Interviewer: The target is a peptidoglycan-binding domain-containing protein from Halomonas alkaliantarctica.

Target sequence: MLIAPLQAADTEGNYAIRGAGSFTCERYMTAVDSQSDDVRQFVRWMEGYATALNRLQPDTFDVSPLLETTAMANLILTVCQQTPEMAFETAVAQSLSSLAPLRERAESDTRTLTHNDLSVPVRQETLRRVQQALSSLGHYTSTVDGLYGPGTRRAITTFQENAGLTVTGLPDPDTLLVLLLARDSADE

Starting minibinder: MYKLSEKEIKNFLSFPKPLQLAVIQRLGGKNIEFDDEKKSIKAGNIEFKFSEEDYEETKKDIEKVEKR

Here is the predicted structure of the unmutated complex.
């Protein structure tokens, strides 16, 4: 498939990074470690960056299936730990670019799922993809409709047990990453 | 033990290295096992099989992060 080149940045491919995005990953890591209010500016910057990508990238309603801000922040923290001298913007860009196959291409209902006093927000389309992946593994045999019920909960629980994840019965961020990154290859 | 298919491993390895390491570390916590003979990394109950070159690089990167 050929994609027309996008004209972005200046003619040499350079662009300015504003605000917290220009700070180092090390500063972000230090802010998190010390529980500093400084973390807030990084998180809000990241949310604005993701919103800009959602607006500008084709076929994208939301660049990330991870609806919880803390889940996104923790992923980026792990990326920052690899290369603390890196700009925060670069860590966010790498994290979101890697999630592109899992992006929401169109709006679907957001639901907060609850089990055993835990709650996870998820869009219906993301849960539908979870059900498809669980069906491929033989854990889910009901309708693939993106709706959470006892069958979906049991299938998620079985996957979590088998994979060695914390058993929540919910499509929590770790479960989404492990289940969907490894298995989000189209049987075209 | 979950063993990822060749296609699933290739898909996983197509992501930036920091995200791969983040997934492995979140899965394994303190219980990441290296098998130098198989060139595999076990985290949680999942075995990630790498090429020889990717294995050595990934192992070094995991050890580097744990050292920080």
């Amino acid at each position: 498939m050929l994609i027309a080149p996008l004209q972005a940045a200046d003619t040499e491919g350079n662009y300015a990074i504003r605000g917290a995005g220009s700070f180092t990953c090390e500063r972000y890591m230090t802010a998190v470690d010390s529980q500093s209010d400084d973390v807030r500016q990084f998180v809000r910057w990241m949310e604005g960056y993701a919103t800009a990508l959602n607006r500008l990238q084709p076929d994208t309603f939301d660049v990330s299936p991870l609806l919880e801000t803390t889940a996104m922040a923790n992923l980026i923290l792990t990326v920052c730990q690899q290369t603390p001298e890196m700009a925060f913007e670069t860590a966010v860009a790498q994290s979101l670019s890697s999630l592109a196959p899992l992006r929401e291409r169109a709006e679907s209902d957001t639901r907060t799922l609850t089990h055993n006093d835990l709650s996870v927000p998820v869009r219906q389309e993301t849960l539908r993809r979870v059900q498809q992946a669980l069906s491929s593994l033989g854990h889910y045999t009901s309708t693939v409709d993106g709706l959470y019920g006892p069958g979906t909960r049991r299938a998620i629980t079985t996957f979590q047990e088998n994979a060695g994840l914390t058993v929540t019965g919910l499509p929590d961020p770790d479960t989404l990453l492990v289940l969907l990154l490894a298995r989000d290859s189209a049987d075209e | 033990m979950y063993k990822l298919s060749e296609k699933e491993i290739k898909n996983f390895l197509s992501f930036p290295k920091p995200l791969q390491l983040a997934v492995i570390q979140r899965l394994g916590g303190k219980n990441i096992e290296f098998d130098d003979e198989k060139k595999s990394i076990k985290a949680g109950n999942i075995e990630f099989k790498f090429s020889e070159e990717d294995y050595e690089e990934t192992k070094k990167d995991i050890e580097k992060v744990e050292k920080r």

All structures and outcomes here are computed rather than measured.

What do the binder mutations p.Leu4Lys, p.Leu19Ile and p.Arg68Glu do?

Designer: The modelled interface deteriorates sharply. In the starting design, our baseline, Leu4 rests on target Ala182, helical Leu19 on target Ser98 and Leu181, and Arg68 on target Pro84. The variant cannot be placed reliably. Charging a nonpolar contact, moving a branch point and reversing a charge could each contribute.

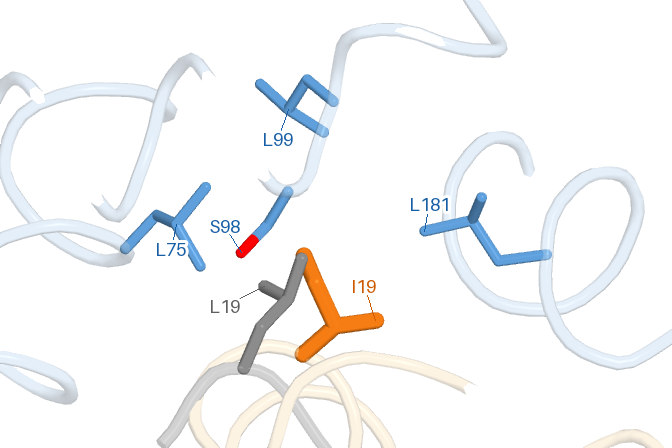
Binder p.Leu19Ile near target Ser98 and Leu181, with the old side chain gray, the new one orange and target residues blue. Here and below, any dashes link polar atoms that lie close in one sampled model; only those that persist from model to model count as bonds in the text.

Interviewer: What about p.Asn45Trp alone?

Designer: By the model, it is far less likely to bind. The binder's loop residue Asn45 hydrogen-bonds to the target backbone at Glu161 and Asn162. With tryptophan, no dependable pose emerges, perhaps because its large ring cannot fit where the small amide does.

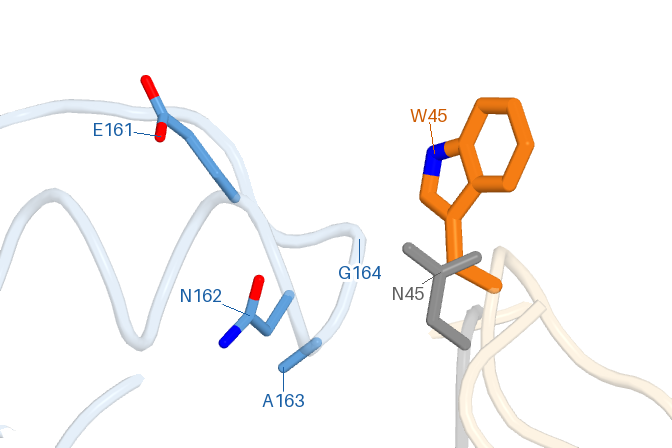
Binder p.Asn45Trp beside target Glu161 to Gly164.

Interviewer: And p.Arg68Asp?

Designer: The modelled interface deteriorates. The binder's terminal arginine lies against target Pro84, whereas the aspartate variant has no trustworthy placement. A short acid may be a poor substitute for that long, positive side chain.

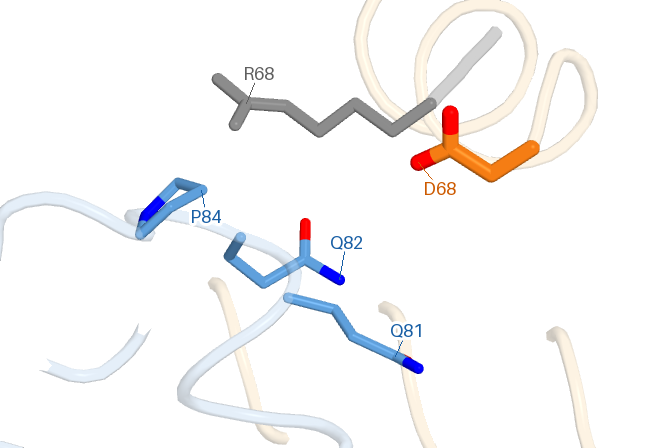
Binder p.Arg68Asp with target Gln81, Gln82 and Pro84.

Interviewer: How do p.Asn11Asp, p.Phe15Met and p.Pro18Phe fare?

Designer: Binding becomes much less likely in the model. Originally, binder Asn11 hydrogen-bonds to the backbone of target Leu181, Phe15 sits against target Pro101 and Leu181, and Pro18 grazes target Val79, Gln82 and Gln94. The new pose is too uncertain to interpret, and no single mutation can be blamed.

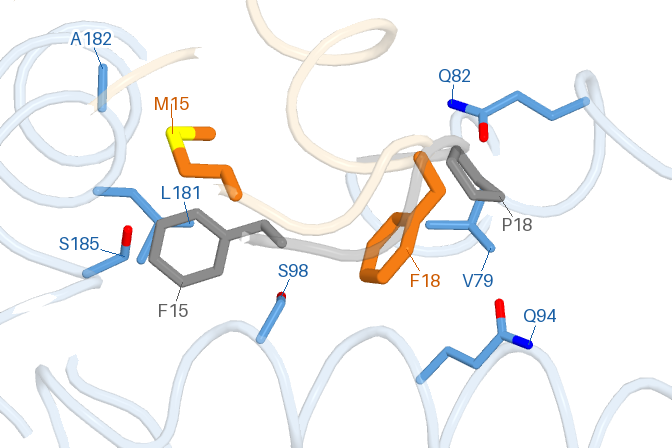
Binder p.Pro18Phe and p.Phe15Met near target Val79, Gln82 and Leu181.

Interviewer: What happens with p.Leu21Val?

Designer: The modelled interface improves, making this the baseline. Both side chains meet target Gln82 from the binder's second helix. In its third helix, Lys64 gains a hydrogen bond to the backbone of target Gln82, and Val65 reaches target Gln81. The smaller valine may let that helix settle closer.

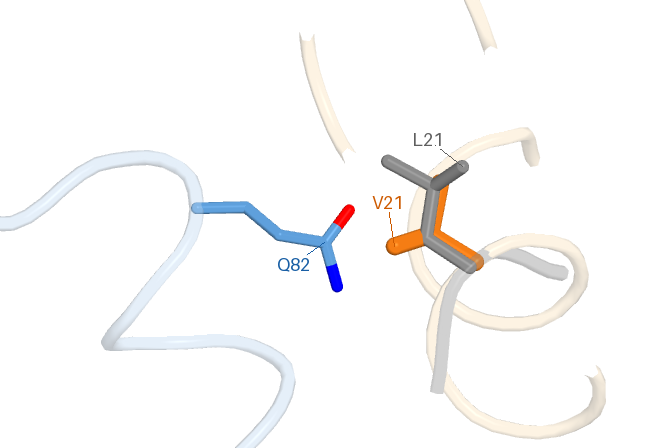
Binder p.Leu21Val beside target Gln82.

Interviewer: What about p.Lys3Glu, p.Pro18Glu and p.Arg68Lys?

Designer: This variant is less likely to bind, by the model. Binder position 3 has no stable contact either way, and Glu18 keeps proline's contacts with target Val79 and Gln82. However, Lys68 loses target Pro84, and binder Asn45 loses target Gly164. Keeping the positive charge at position 68 does not preserve its contact here.

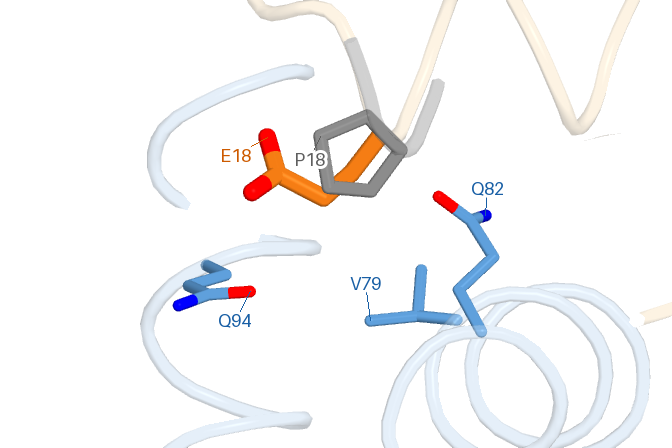
Binder p.Pro18Glu with target Val79, Gln82 and Gln94.

Interviewer: How does the trial of p.Asn11Asp, p.Asn45Leu and p.Arg68Ala go?

Designer: It leaves a poorer modelled interface. Binder position 11 stays marginal, and Ala68 trades target Pro84 for Gln81. Leu45 retains the main-chain bond to target Ala163 but loses the hydrogen bonds to Glu161 and Asn162, which a hydrocarbon side chain cannot make. That is one plausible cost.

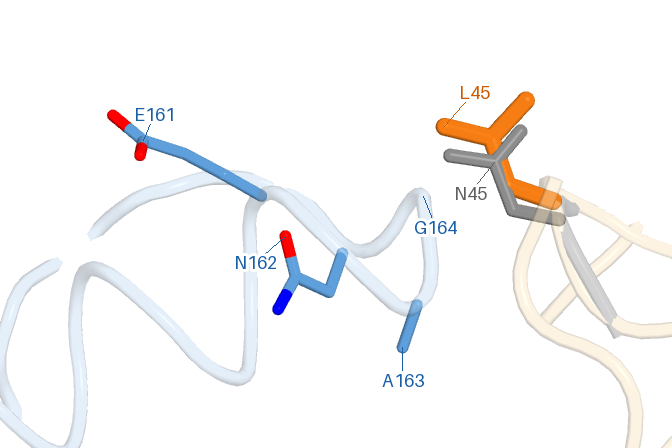
Binder p.Asn45Leu beside target Glu161 to Gly164.

Interviewer: And p.Val23Ala, p.Arg26Gln and p.Leu27Ser?

Designer: The modelled interface deteriorates badly, with no reliable pose. In the baseline's second helix, Val23 skims target Leu177 and Val178, Arg26 forms a salt bridge with target Asp174, and Leu27 touches target Leu165. Removing both charge and hydrophobic bulk probably undermines this face.

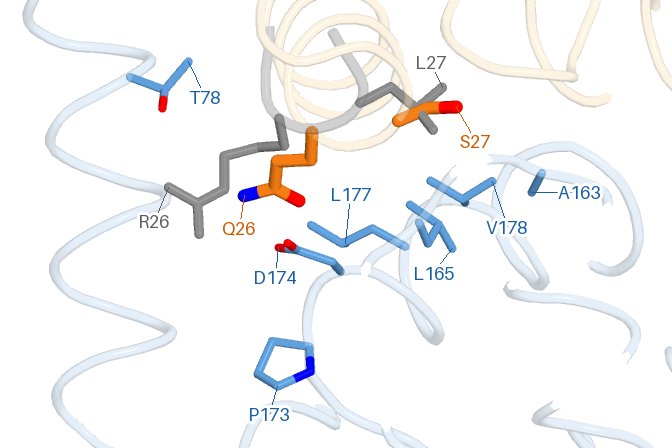
Binder p.Arg26Gln and p.Leu27Ser near target Leu165, Asp174 and Val178.

Interviewer: What comes of p.Glu8Gln, p.Phe15Ala and p.Gln25Phe?

Designer: The design is more likely to bind, by the model, and all three join the baseline. In the binder's first helix, Gln8 keeps glutamate's contact with target Ala182, adds a hydrogen bond to its backbone and reaches target Asp184. A neutral amide may suit that acidic neighbour better. Ala15 gives up most contact with target Leu181, while position 25 still only brushes target Thr78. Their individual effects are unresolved.

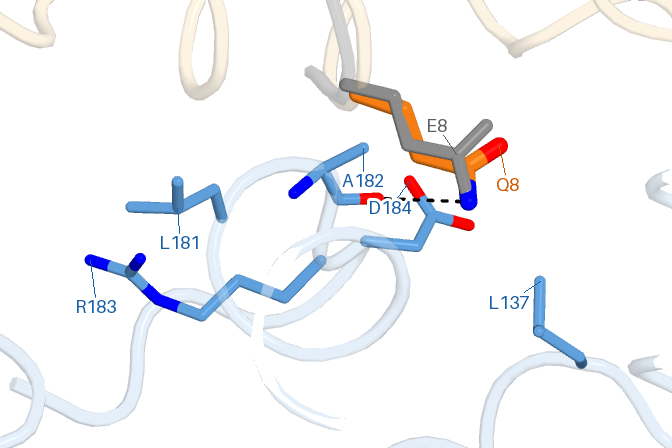
Binder p.Glu8Gln with target Ala182, Arg183 and Asp184.

Interviewer: What about p.Gln8Ala, p.Pro16Ile and p.Val21Leu?

Designer: The modelled interface deteriorates, and the binder sits differently. Ala8 loses the hydrogen bond to target Ala182 and lands on target Asp174 and Leu177. Ile16 adds target Val79 and Gln94 to its Ser98 contact, while Leu21 leaves target Gln82. New packing need not mean a better arrangement.

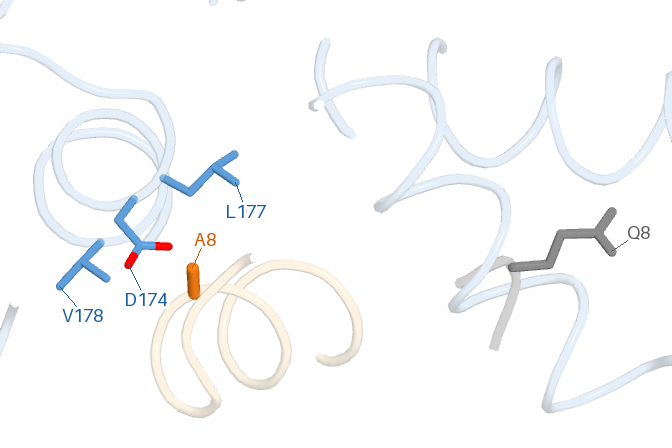
Binder p.Gln8Ala near target Asp174, Leu177 and Val178, with the old binder laid onto the new pose.

Interviewer: How do p.Val21Ile, p.Leu27Phe and p.Gly44Phe fare?

Designer: By the model, they make binding far less likely. Baseline Val21 contacts target Gln82, Leu27 contacts target Leu165, and the binder's loop Gly44 grazes target Ala163 and Gly164. All three grow, so crowding is plausible, but there is no credible pose to confirm it.

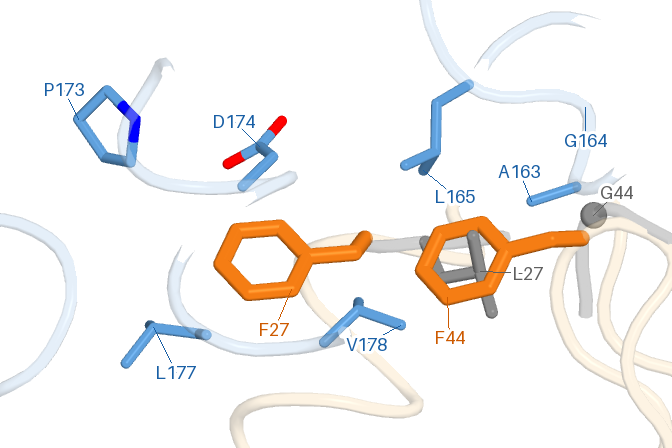
Binder p.Leu27Phe and p.Gly44Phe near target Ala163, Gly164 and Leu165.

Interviewer: And p.Ile46Trp by itself?

Designer: Binding is less likely in the model. On a binder strand, Ile46 touches target Ala163, and tryptophan extends that to target Phe159, Val178 and Ala182. These broader contacts do not explain the decline.

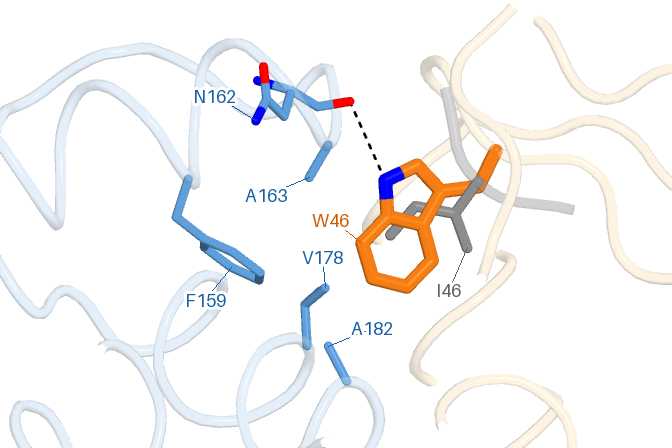
Binder p.Ile46Trp with target Phe159, Ala163, Val178 and Ala182.

Interviewer: What follows from p.Arg26Glu, p.Leu27Met and p.Val65Pro?

Designer: The modelled interface deteriorates severely, leaving the placement uncertain. Glutamate puts a negative charge where binder Arg26 pairs with target Asp174, and methionine replaces the leucine against target Leu165. Proline could distort the binder helix where Val65 meets target Thr78 and Gln81. Any of these might contribute.

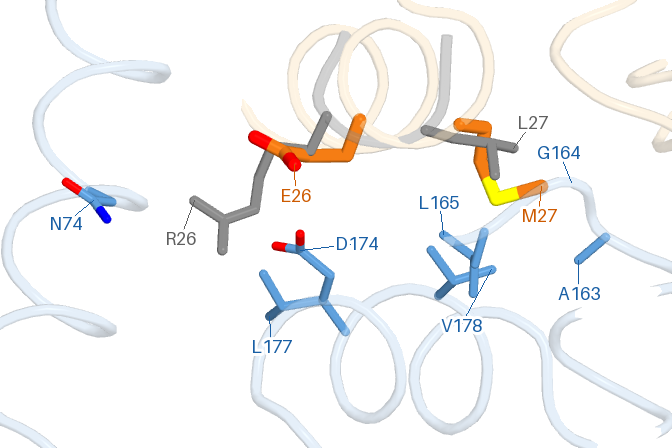
Binder p.Arg26Glu and p.Leu27Met near target Leu165 and Asp174.

Interviewer: What about p.Pro16Leu, p.Lys17Asn and p.Leu19Trp?

Designer: This design is much less likely to bind, by the model. Baseline Pro16 and Leu19 both touch target Ser98, Leu19 also meets target Leu181, and Lys17 hardly reaches target Gln82. Tryptophan may be too large here, though without a dependable pose that remains a guess.

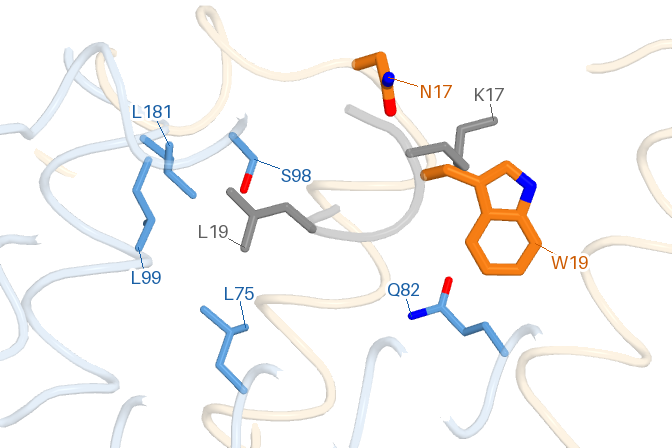
Binder p.Leu19Trp and p.Lys17Asn near target Gln82, Ser98 and Leu181, with the variant laid onto the earlier pose.

Interviewer: And p.Ser5Thr, p.Ala15Phe and p.Pro16Lys?

Designer: The modelled interface improves greatly, and all three are kept. Where alanine only skims target Leu181, the restored loop Phe15 lies against target Ser98, Leu99 and Leu181, a largely nonpolar patch suited to its ring. Binder Lys16 meets target Gln94 and replaces proline's packing on target Ser98 with a backbone hydrogen bond, perhaps because it has the amide hydrogen that proline lacks. Binder Thr5 stays peripheral.

Elsewhere, binder Lys7 gains a salt bridge with target Asp184, while binder Asn45 loses some hydrogen bonding and Leu27 leaves target Leu165. The credit belongs to the combination.

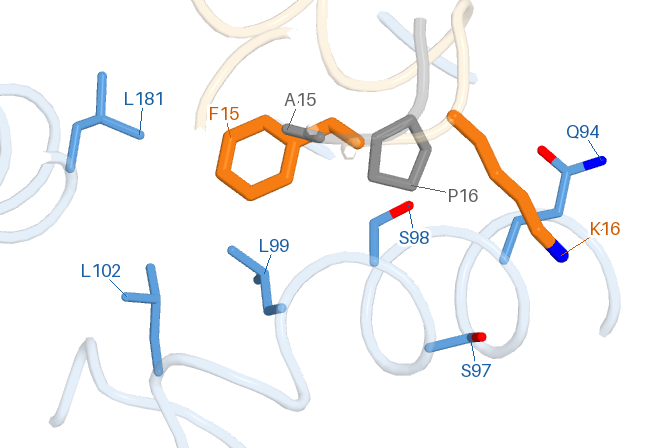
Binder p.Ala15Phe and p.Pro16Lys with target Gln94, Ser98, Leu99 and Leu181.

Interviewer: Which design is best overall?

Designer: That one, which the model finds far more likely to bind than the start, with a confidently predicted interface. It carries p.Ser5Thr, p.Glu8Gln, p.Pro16Lys, p.Leu21Val and p.Gln25Phe.

Final sequence: MYKLTEKQIKNFLSFKKPLQVAVIFRLGGKNIEFDDEKKSIKAGNIEFKFSEEDYEETKKDIEKVEKR

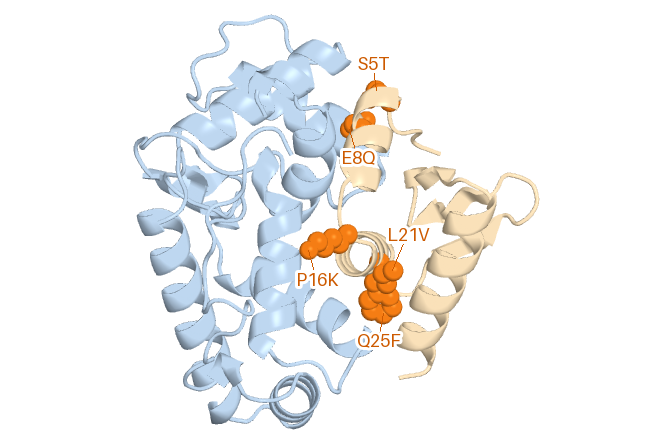
The final complex, with the target pale blue, the binder pale orange and side chains that differ from the start as orange spheres.

Interviewer: What does this target want from a binder?

Designer: The predictions favor a hydrophobic centre: binder Phe15, Leu19, Ala22 and Leu27 against the target surface formed by Leu75, Leu99, Val178 and Leu181. Around it, they favor amides at binder positions 8, 11 and 45 that hydrogen-bond to target backbone. Positive binder residues Lys7, Arg26 and Arg68 pair with target Asp184, Asp174 and Asp33, respectively.

Single mutations give the clearest advice for the binder: prefer valine to leucine at 21, and avoid tryptophan at 45 or 46 and aspartate at 68. Combined trials suggest, less firmly, keeping the positive charge at 26 and avoiding large aromatic rings at 18, 19, 27 and 44.